# Fitting a Helical Binder to a Helix and a Proline Loop

The target is the UPF0102 protein A3A24_02430 from Candidatus Buchananbacteria, and the binder is a minibinder of 67 residues. Both the structures and the binding outcomes described here are computed, the latter by a model that scores predicted interfaces; none has been measured.

Target sequence: MINKNTGRLGENMAAEYLRTNGYHILRRNYHVRGGEIDIIAKQNQTLVFIEVKTRRQNAGGYPEEAVTPKKLKRMDLAIQNYLMQKRQPPKEMRIDVISIELDKLPLPRIHHLKNITLEQTCSF

Starting binder sequence: MDAEEFKKLLKAIKKEAREKGESPDNEILIYYRYLRREYEDDPEKQETLKEIEEILREEGFEHLINK

Folding the sequences together gives this model.
């Protein structure tokens, strides 16, 4: 049941969460050399790049809610590649994390953490 | 997920929504749509999906079916 397909289960649930909350999914599993994005979606005029994490409750509280600097760099490479294919740049974009906790009985928990890069990469 | 597990899930969502003073509809819809999409190509799971929809009707969530 929950085995090497755990990530796929979490991603499918995240997709339905996004759809039900008014996001339009543009791509899933976008891969480039050196980078990847789990879900690319649009909320109104904002392009949203989503990392999906599937976790068990005993995985130590918060440790994998954050996106590591290495992961952000990989996501940024994929983002730049995706944007090169667009005719116009988006007005706004952000990176989100959706965390799925599978061991939370009686139901899995969905946590949507918006705009992660503003907390880590406020540069001028 | 079978029908009995869905009934437990539904009960938990309703309880949590009541405690927060919120409608349970959005969260129920997320899990229902997930199951509908996961089962769409599996004939045996179509019977399970029908049972889930009957539970939705019985519990007052008929308005979510096929939404």

The site poses a mixed chemical problem. One part is a helical face of the target, where the nonpolar side chains of L9 and M13 sit among polar and charged ones: N12, E16, R19, T20 and N21, with Y17 close by. The other part is a loop, P106, L107 and P108, which is largely nonpolar and offers few side-chain partners for hydrogen bonds. A binder must therefore cover greasy surface and satisfy polar groups within a small area.

The starting binder divides the work between two helices. From helix 1, its L9, A12 and I13 pack on the target's loop, and its E16 forms a salt bridge with target R109. From helix 2, L29, I30, Y31 and Y34 pack on the target, while N26, R33, R37 and E38 make polar contacts with the target's helical face. Each design below is compared with the template, meaning the best design so far, and replaces it only if it is predicted to bind better.

1. Y34F changes a helix 2 residue facing the target's helix. It seems that the Y34F variant binds the target more strongly than the template, by the model's prediction. Y34 packs on target L9, N12, M13 and E16; F34 keeps all of these except L9. The tyrosine's hydroxyl has no hydrogen bond to the target in the model, so losing it probably costs little and leaves a less polar ring against M13. F34 enters the template.

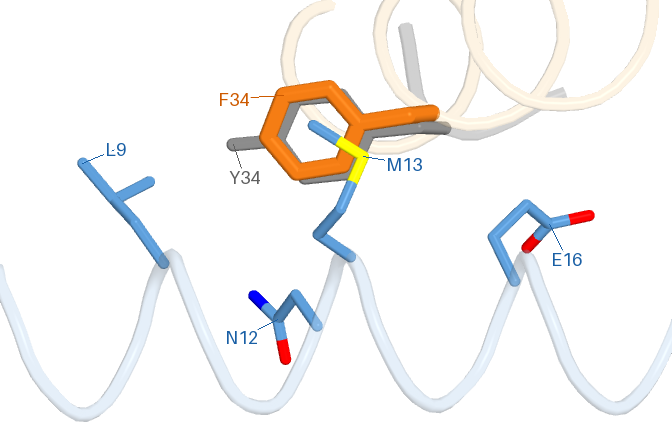
Close-up of Y34F, with the old side chain in gray, the new one in orange, and target residues L9, N12, M13 and E16 in blue. These views use one predicted model apiece and draw its polar contacts as dashes; the text goes by what most predictions agree on, which may be fewer bonds.

2. R33L/F34L alters two neighbors on helix 2. Once R33L/F34L is made, the binder is predicted to grip the target far more loosely than the template does. In the template, R33 packs on target E16 and hydrogen-bonds to T20, while F34 packs on N12, M13 and E16. The model finds no reliable placement for the new complex, so there are no new contacts to compare. Leucine cannot replace arginine's charge or phenylalanine's ring, and either loss may matter. The template stays as it was.

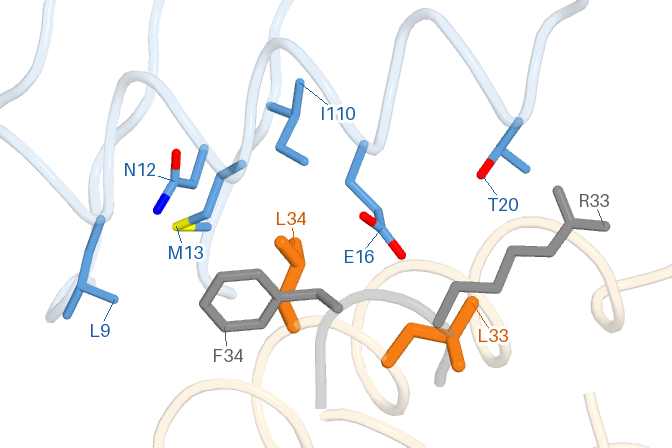
Close-up of R33L and F34L, with target residues L9, N12, M13, E16, T20 and I110.

3. L9Y/E27R/F34H changes one residue on helix 1 and two on helix 2. The L9Y/E27R/F34H variant shows poorer predicted binding. There are gains: Y9 packs on target P106 and L107 and hydrogen-bonds to the backbone of L107, and R27 hydrogen-bonds to the backbone of P106 and P108. But R27 also lies near target R109, a like charge, and H34 packs on L9 and M13 while giving up N12 and E16. Hydrogen bonds from the binder's N26, Y31 and E38 disappear as well. These losses may outweigh the gains, though the three swaps cannot be judged separately. The template is unchanged.

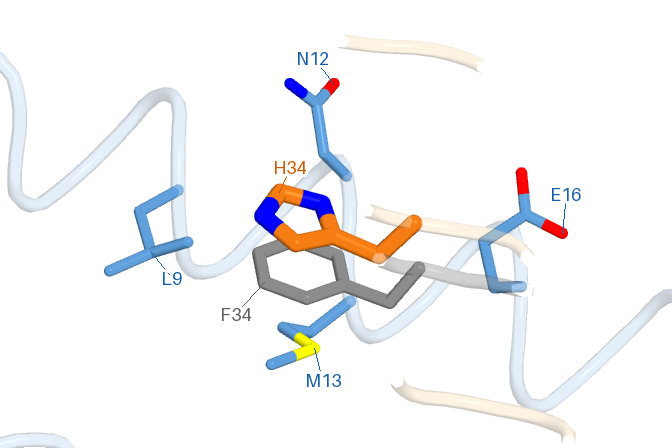
Close-up of F34H, with target residues L9, N12, M13 and E16.

4. E27Y/F34M again pairs two helix 2 positions. Together, E27Y/F34M is predicted to make binding much weaker. E27 has only marginal contact with target L107 in the template, whereas F34 packs on N12, M13 and E16. The model does not settle on a dependable pose, so the contacts cannot explain the drop or divide it between the swaps. The template still carries E27 and F34.

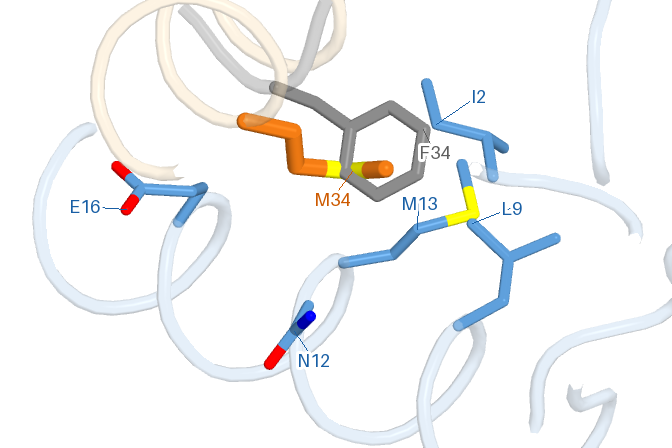
Close-up of F34M, with target residues I2, L9, N12, M13 and E16.

5. L29V/R37E/E38D touches three helix 2 residues. Per the model, binding after L29V/R37E/E38D, relative to the template, moves far downward. Before the change, L29 packs on target T20, R37 forms a salt bridge with E16 despite lying near the like-charged R19, and E38 hydrogen-bonds to N12. No trustworthy pose emerges afterward. R37E places a negative charge where the partner is also negative, a likely contributor, but the other two swaps may share the blame. The template does not change.

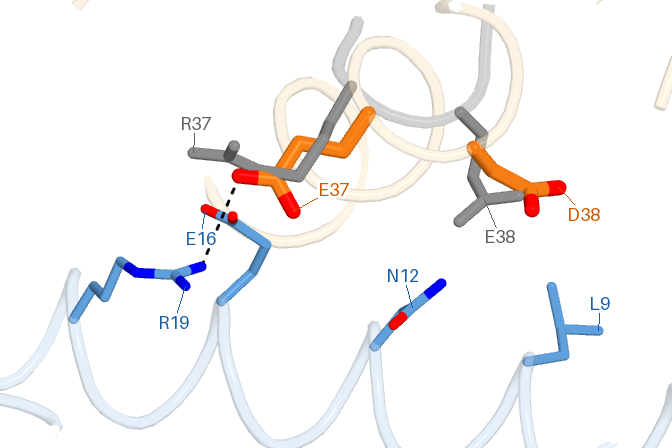
Close-up of R37E and E38D, with target residues L9, N12, E16 and R19.

6. K8R/L9K/F34S spans both helices. Following K8R/L9K/F34S, the complex with the target is predicted to be much less stable. K8 hardly meets target P106 in the template, L9 packs on L107, and F34 packs on N12, M13 and E16. The new pose is too uncertain to read. Two nonpolar side chains become polar or charged where they had met nonpolar target residues, which may well hurt, but their separate effects are unknown. The template is kept.

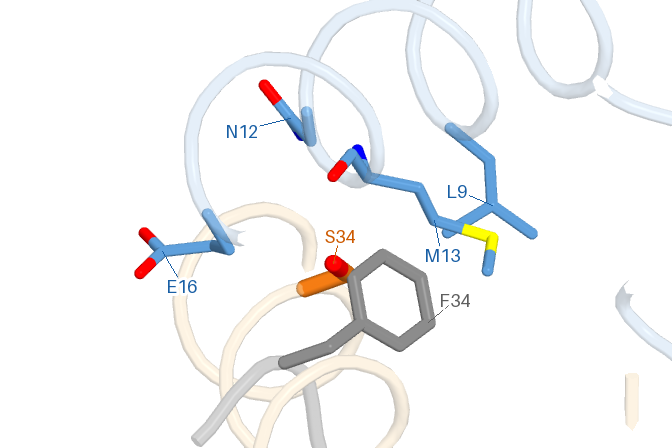
Close-up of F34S, with target residues L9, N12, M13 and E16.

7. I13V/N26H pairs a helix 1 residue at the loop with a helix 2 residue at the far end of the target's helical face. It seems that the I13V/N26H variant binds the target more strongly than the template, again as a prediction. V13 still packs on target L107. H26 keeps the hydrogen bond to N21 and adds packing on T20 and N21, perhaps because histidine's larger ring covers more surface. The swaps came together, so neither can claim the gain. Both enter the template.

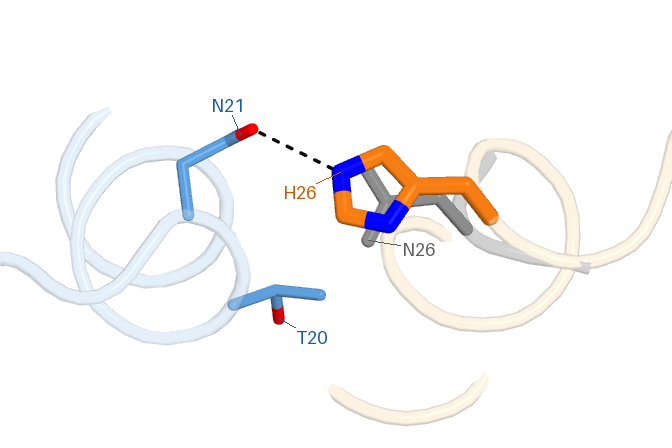
Close-up of N26H, with target residues T20 and N21.

8. L9A shortens a helix 1 side chain beside the proline loop. Once L9A is made, the binder is predicted to grip the target more tightly than the template does. L9 packs on target L107 and P108; A9 packs on P106 instead. Around it, the binder's V13 and E16 gain packing on P106 and E27 gains packing on L107, although Y31 loses its hydrogen bond to the backbone of P108. The smaller side chain may let its neighbors sit closer to the loop. A9 joins the template.

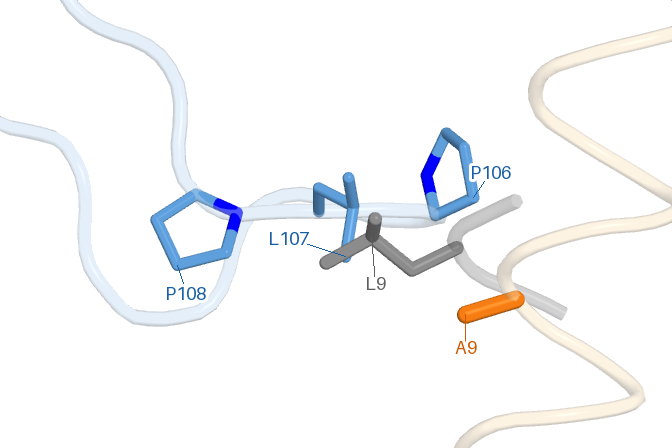
Close-up of L9A, with target residues P106, L107 and P108.

9. A12I/Y39W/E47K changes one residue at the loop and two, on helices 2 and 3, with no steady contact with the target. The A12I/Y39W/E47K variant shows better predicted binding. I12 packs on target P106, as A12 did, but with a larger nonpolar side chain that suits a proline. W39 and K47 still make no lasting contact, while the binder's E38 gains packing on target L9. The bulkier I12 is a plausible source of the gain, not an isolated one. All three swaps are carried forward.

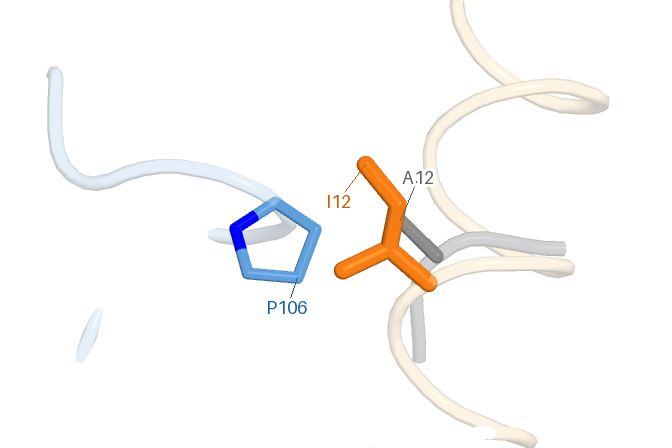
Close-up of A12I, with target residue P106.

10. E40S sits in the binder's loop after helix 2. E40S is predicted to make binding no different, or nearly so. Neither E40 nor S40 has a steady contact with the target, which fits the small effect: a charge is removed, but not one the interface visibly uses. The template keeps E40.

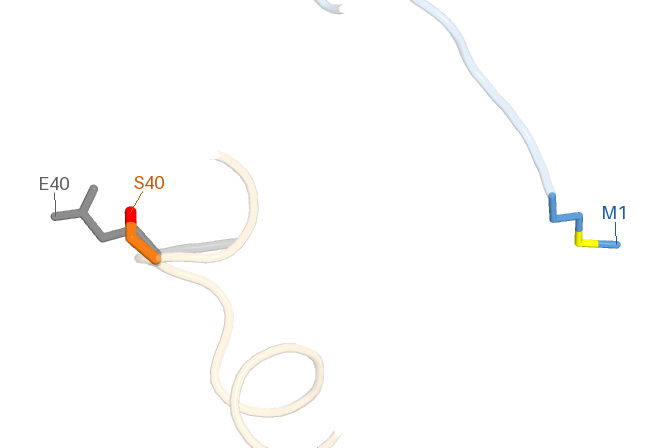
Close-up of E40S, with target residue M1.

11. Y31D places a charge at the center of helix 2's contact with the loop. Per the model, binding after Y31D, relative to the template, moves far downward. Y31 packs on target M13, L107 and P108; D31 reaches only L107. The whole pose shifts, and the binder's I12 and V13 lose their packing on the loop, while its M1 and F6 pick up new contacts there. A small, charged side chain is probably a poor substitute for a large aromatic one among these nonpolar residues. Y31 remains in the template.

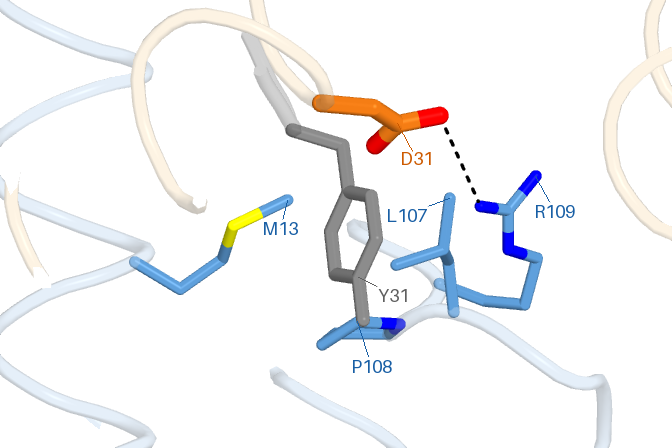
Close-up of Y31D, with target residues M13, L107, P108 and R109.

12. F34M/E38L/D41A combines two contact residues on helix 2 with a loop residue that has no steady target contact. Following F34M/E38L/D41A, the complex with the target is predicted to be much less stable. F34 packs on target N12, M13 and E16, and E38 packs on L9 and hydrogen-bonds to N12. The new pose cannot be relied on. Leucine cannot supply E38's hydrogen bond, which may be part of the cost, but the swaps remain entangled. The template is retained.

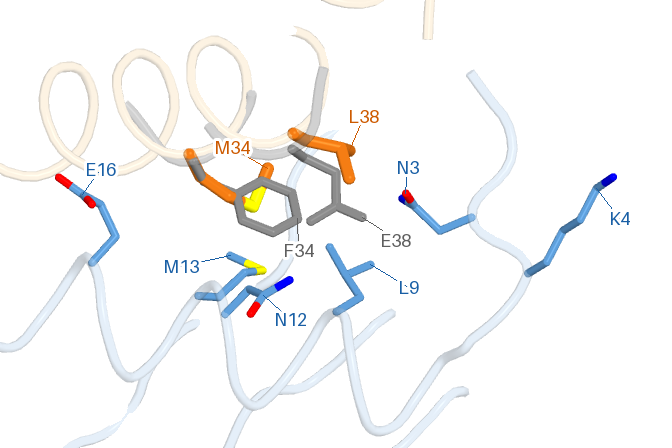
Close-up of F34M and E38L, with target residues N3, K4, L9, N12, M13 and E16.

13. R33S/R37Y removes both helix 2 arginines that engage the target's helix. It seems that the R33S/R37Y variant binds the target far less strongly than the template, according to the prediction. R33's packing on target E16 and hydrogen bond to T20 shrink to slight contact from S33. R37's salt bridge with E16 gives way to packing of Y37 on N12. Losing two positive charges near E16 is a likely reason, though the shares of the two swaps are unknown. Both arginines stay in the template.

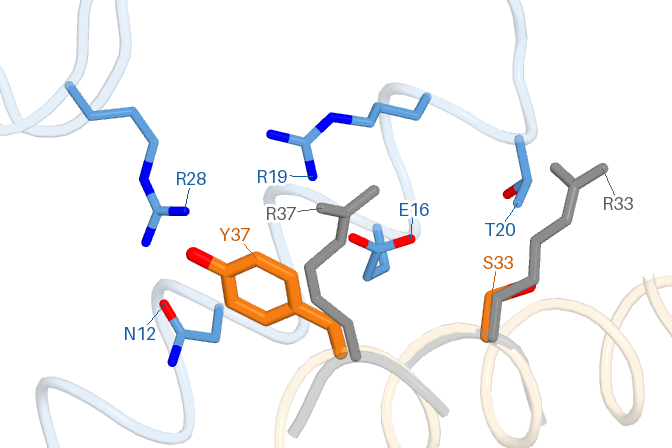
Close-up of R33S and R37Y, with target residues N12, E16, R19, T20 and R28.

14. L29I/R33E/E38D makes three changes along helix 2. Once L29I/R33E/E38D is made, the binder is predicted to grip the target far more loosely than the template does. E33 now faces target E16, like charge against like, and the hydrogen bond to T20 is gone. I29 has little left of L29's packing on T20, and D38, one carbon shorter than E38, loses the hydrogen bond to N12. The charge clash probably weighs heavily, but all three sites lose something. The template stands.

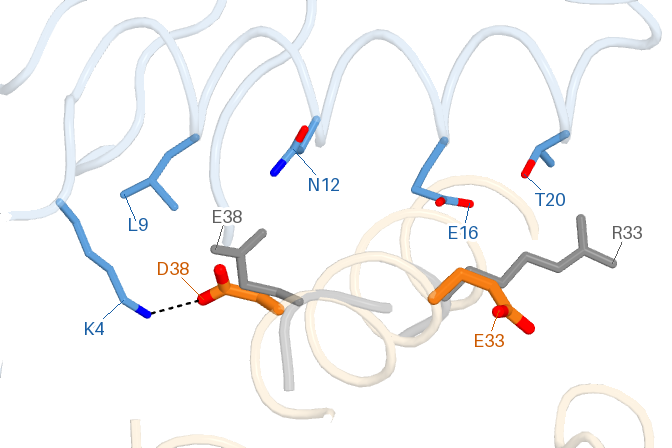
Close-up of R33E and E38D, with target residues K4, L9, N12, E16 and T20.

15. F34M tests this helix 2 position alone. The F34M variant shows much poorer predicted binding. Yet M34 packs on target N12, M13 and E16, as F34 does, and adds L9; the binder's I30 also gains E16, while E38 loses L9. The contacts therefore do not account for so large a drop. What the swap plainly removes is an aromatic ring, which may be what this spot favors. F34 stays in the template.

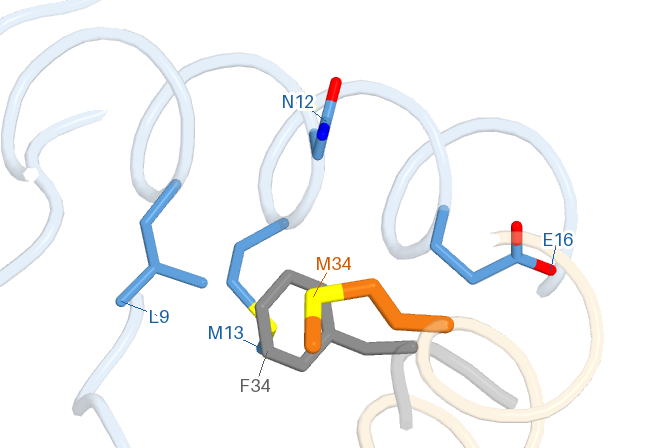
Close-up of F34M, with target residues L9, N12, M13 and E16.

16. W39Q revisits a helix 2 position without steady target contact. W39Q is predicted to make binding weaker. Neither W39 nor Q39 meets the target for long, so the contacts offer no explanation. An effect within the binder itself is possible but not shown. The template keeps W39.

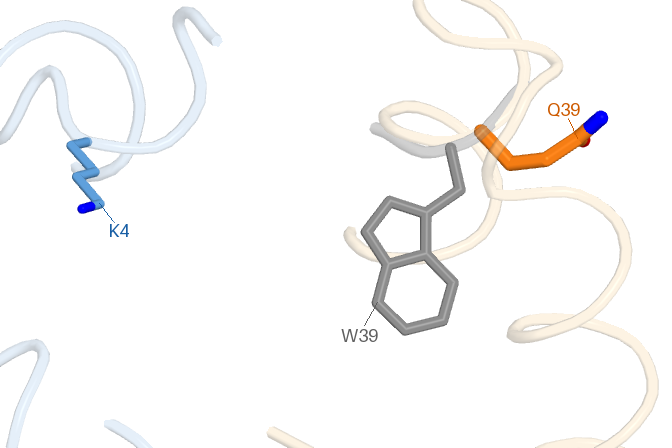
Close-up of W39Q, with target residue K4.

17. H26Y exchanges one ring for another at the start of helix 2's contact surface. Per the model, binding after H26Y, relative to the template, moves downward. H26 packs on target T20 and hydrogen-bonds to N21; Y26 does both and also packs on N21. Counting contacts would suggest no loss, so the reason stays open, although tyrosine's greater size may fit less well. H26 is kept.

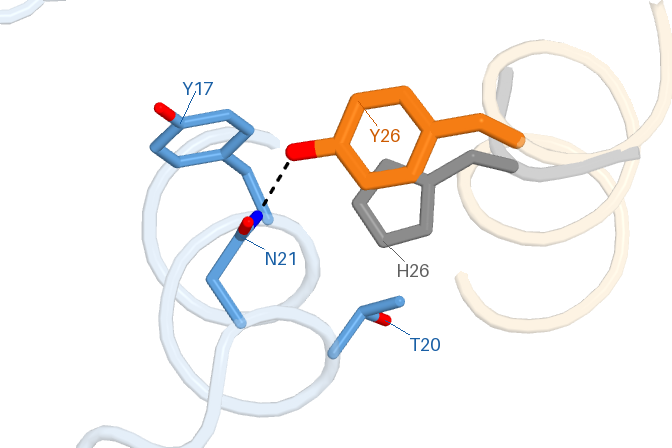
Close-up of H26Y, with target residues Y17, T20 and N21.

The best design overall is the one from paragraph 9. It differs from the start by L9A, A12I, I13V, N26H, Y34F, Y39W and E47K, and is predicted to bind far better.

Final binder sequence: MDAEEFKKALKIVKKEAREKGESPDHEILIYYRFLRREWEDDPEKQKTLKEIEEILREEGFEHLINK

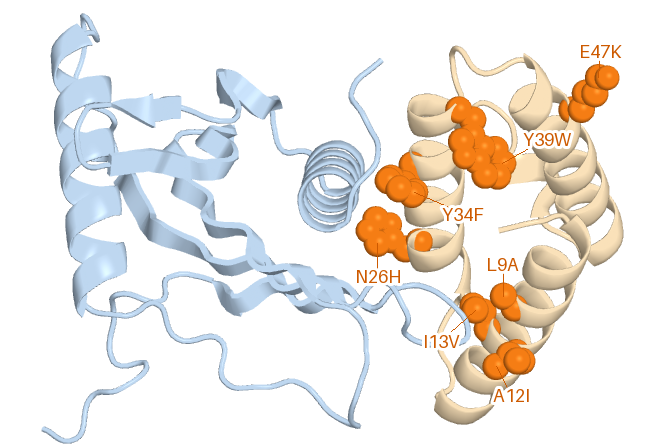
The whole final complex, with the target in pale blue, the binder in pale orange, and side chains that differ from the start shown as orange spheres.

What does this target want from a binder? On its helical face, the predictions favor an aromatic, nonpolar side chain at binder position 34, against target N12, M13 and E16. Phenylalanine does better than tyrosine, and methionine alone does far worse; histidine, leucine and serine appear only in weaker combinations.

Around that ring, the predictions favor positive charge facing target E16. Every design that replaces R33 or R37 falls far behind, and three of the four put a neutral or negative residue at 33. None of these changes was tried alone, so the need is likely rather than proven. The same caution covers E38, whose hydrogen bond to target N12 is best left intact, and L29, which packs on T20. At position 26, histidine is favored over tyrosine, while its advantage over asparagine is tied to I13V.

At the proline loop, the predictions favor nonpolar side chains of graded size: small at position 9, where alanine alone improves on leucine, and branched at 12 and 13, where isoleucine and valine arrive in mixed designs. Y31 should stay large and aromatic, since aspartate alone is strongly disfavored.

The things to avoid are negative charge facing target E16, charge in the nonpolar contact at Y31, and the loss of the ring at 34. Contacts are also an incomplete guide: F34M and H26Y keep theirs and still fall back, and W39Q matters without any.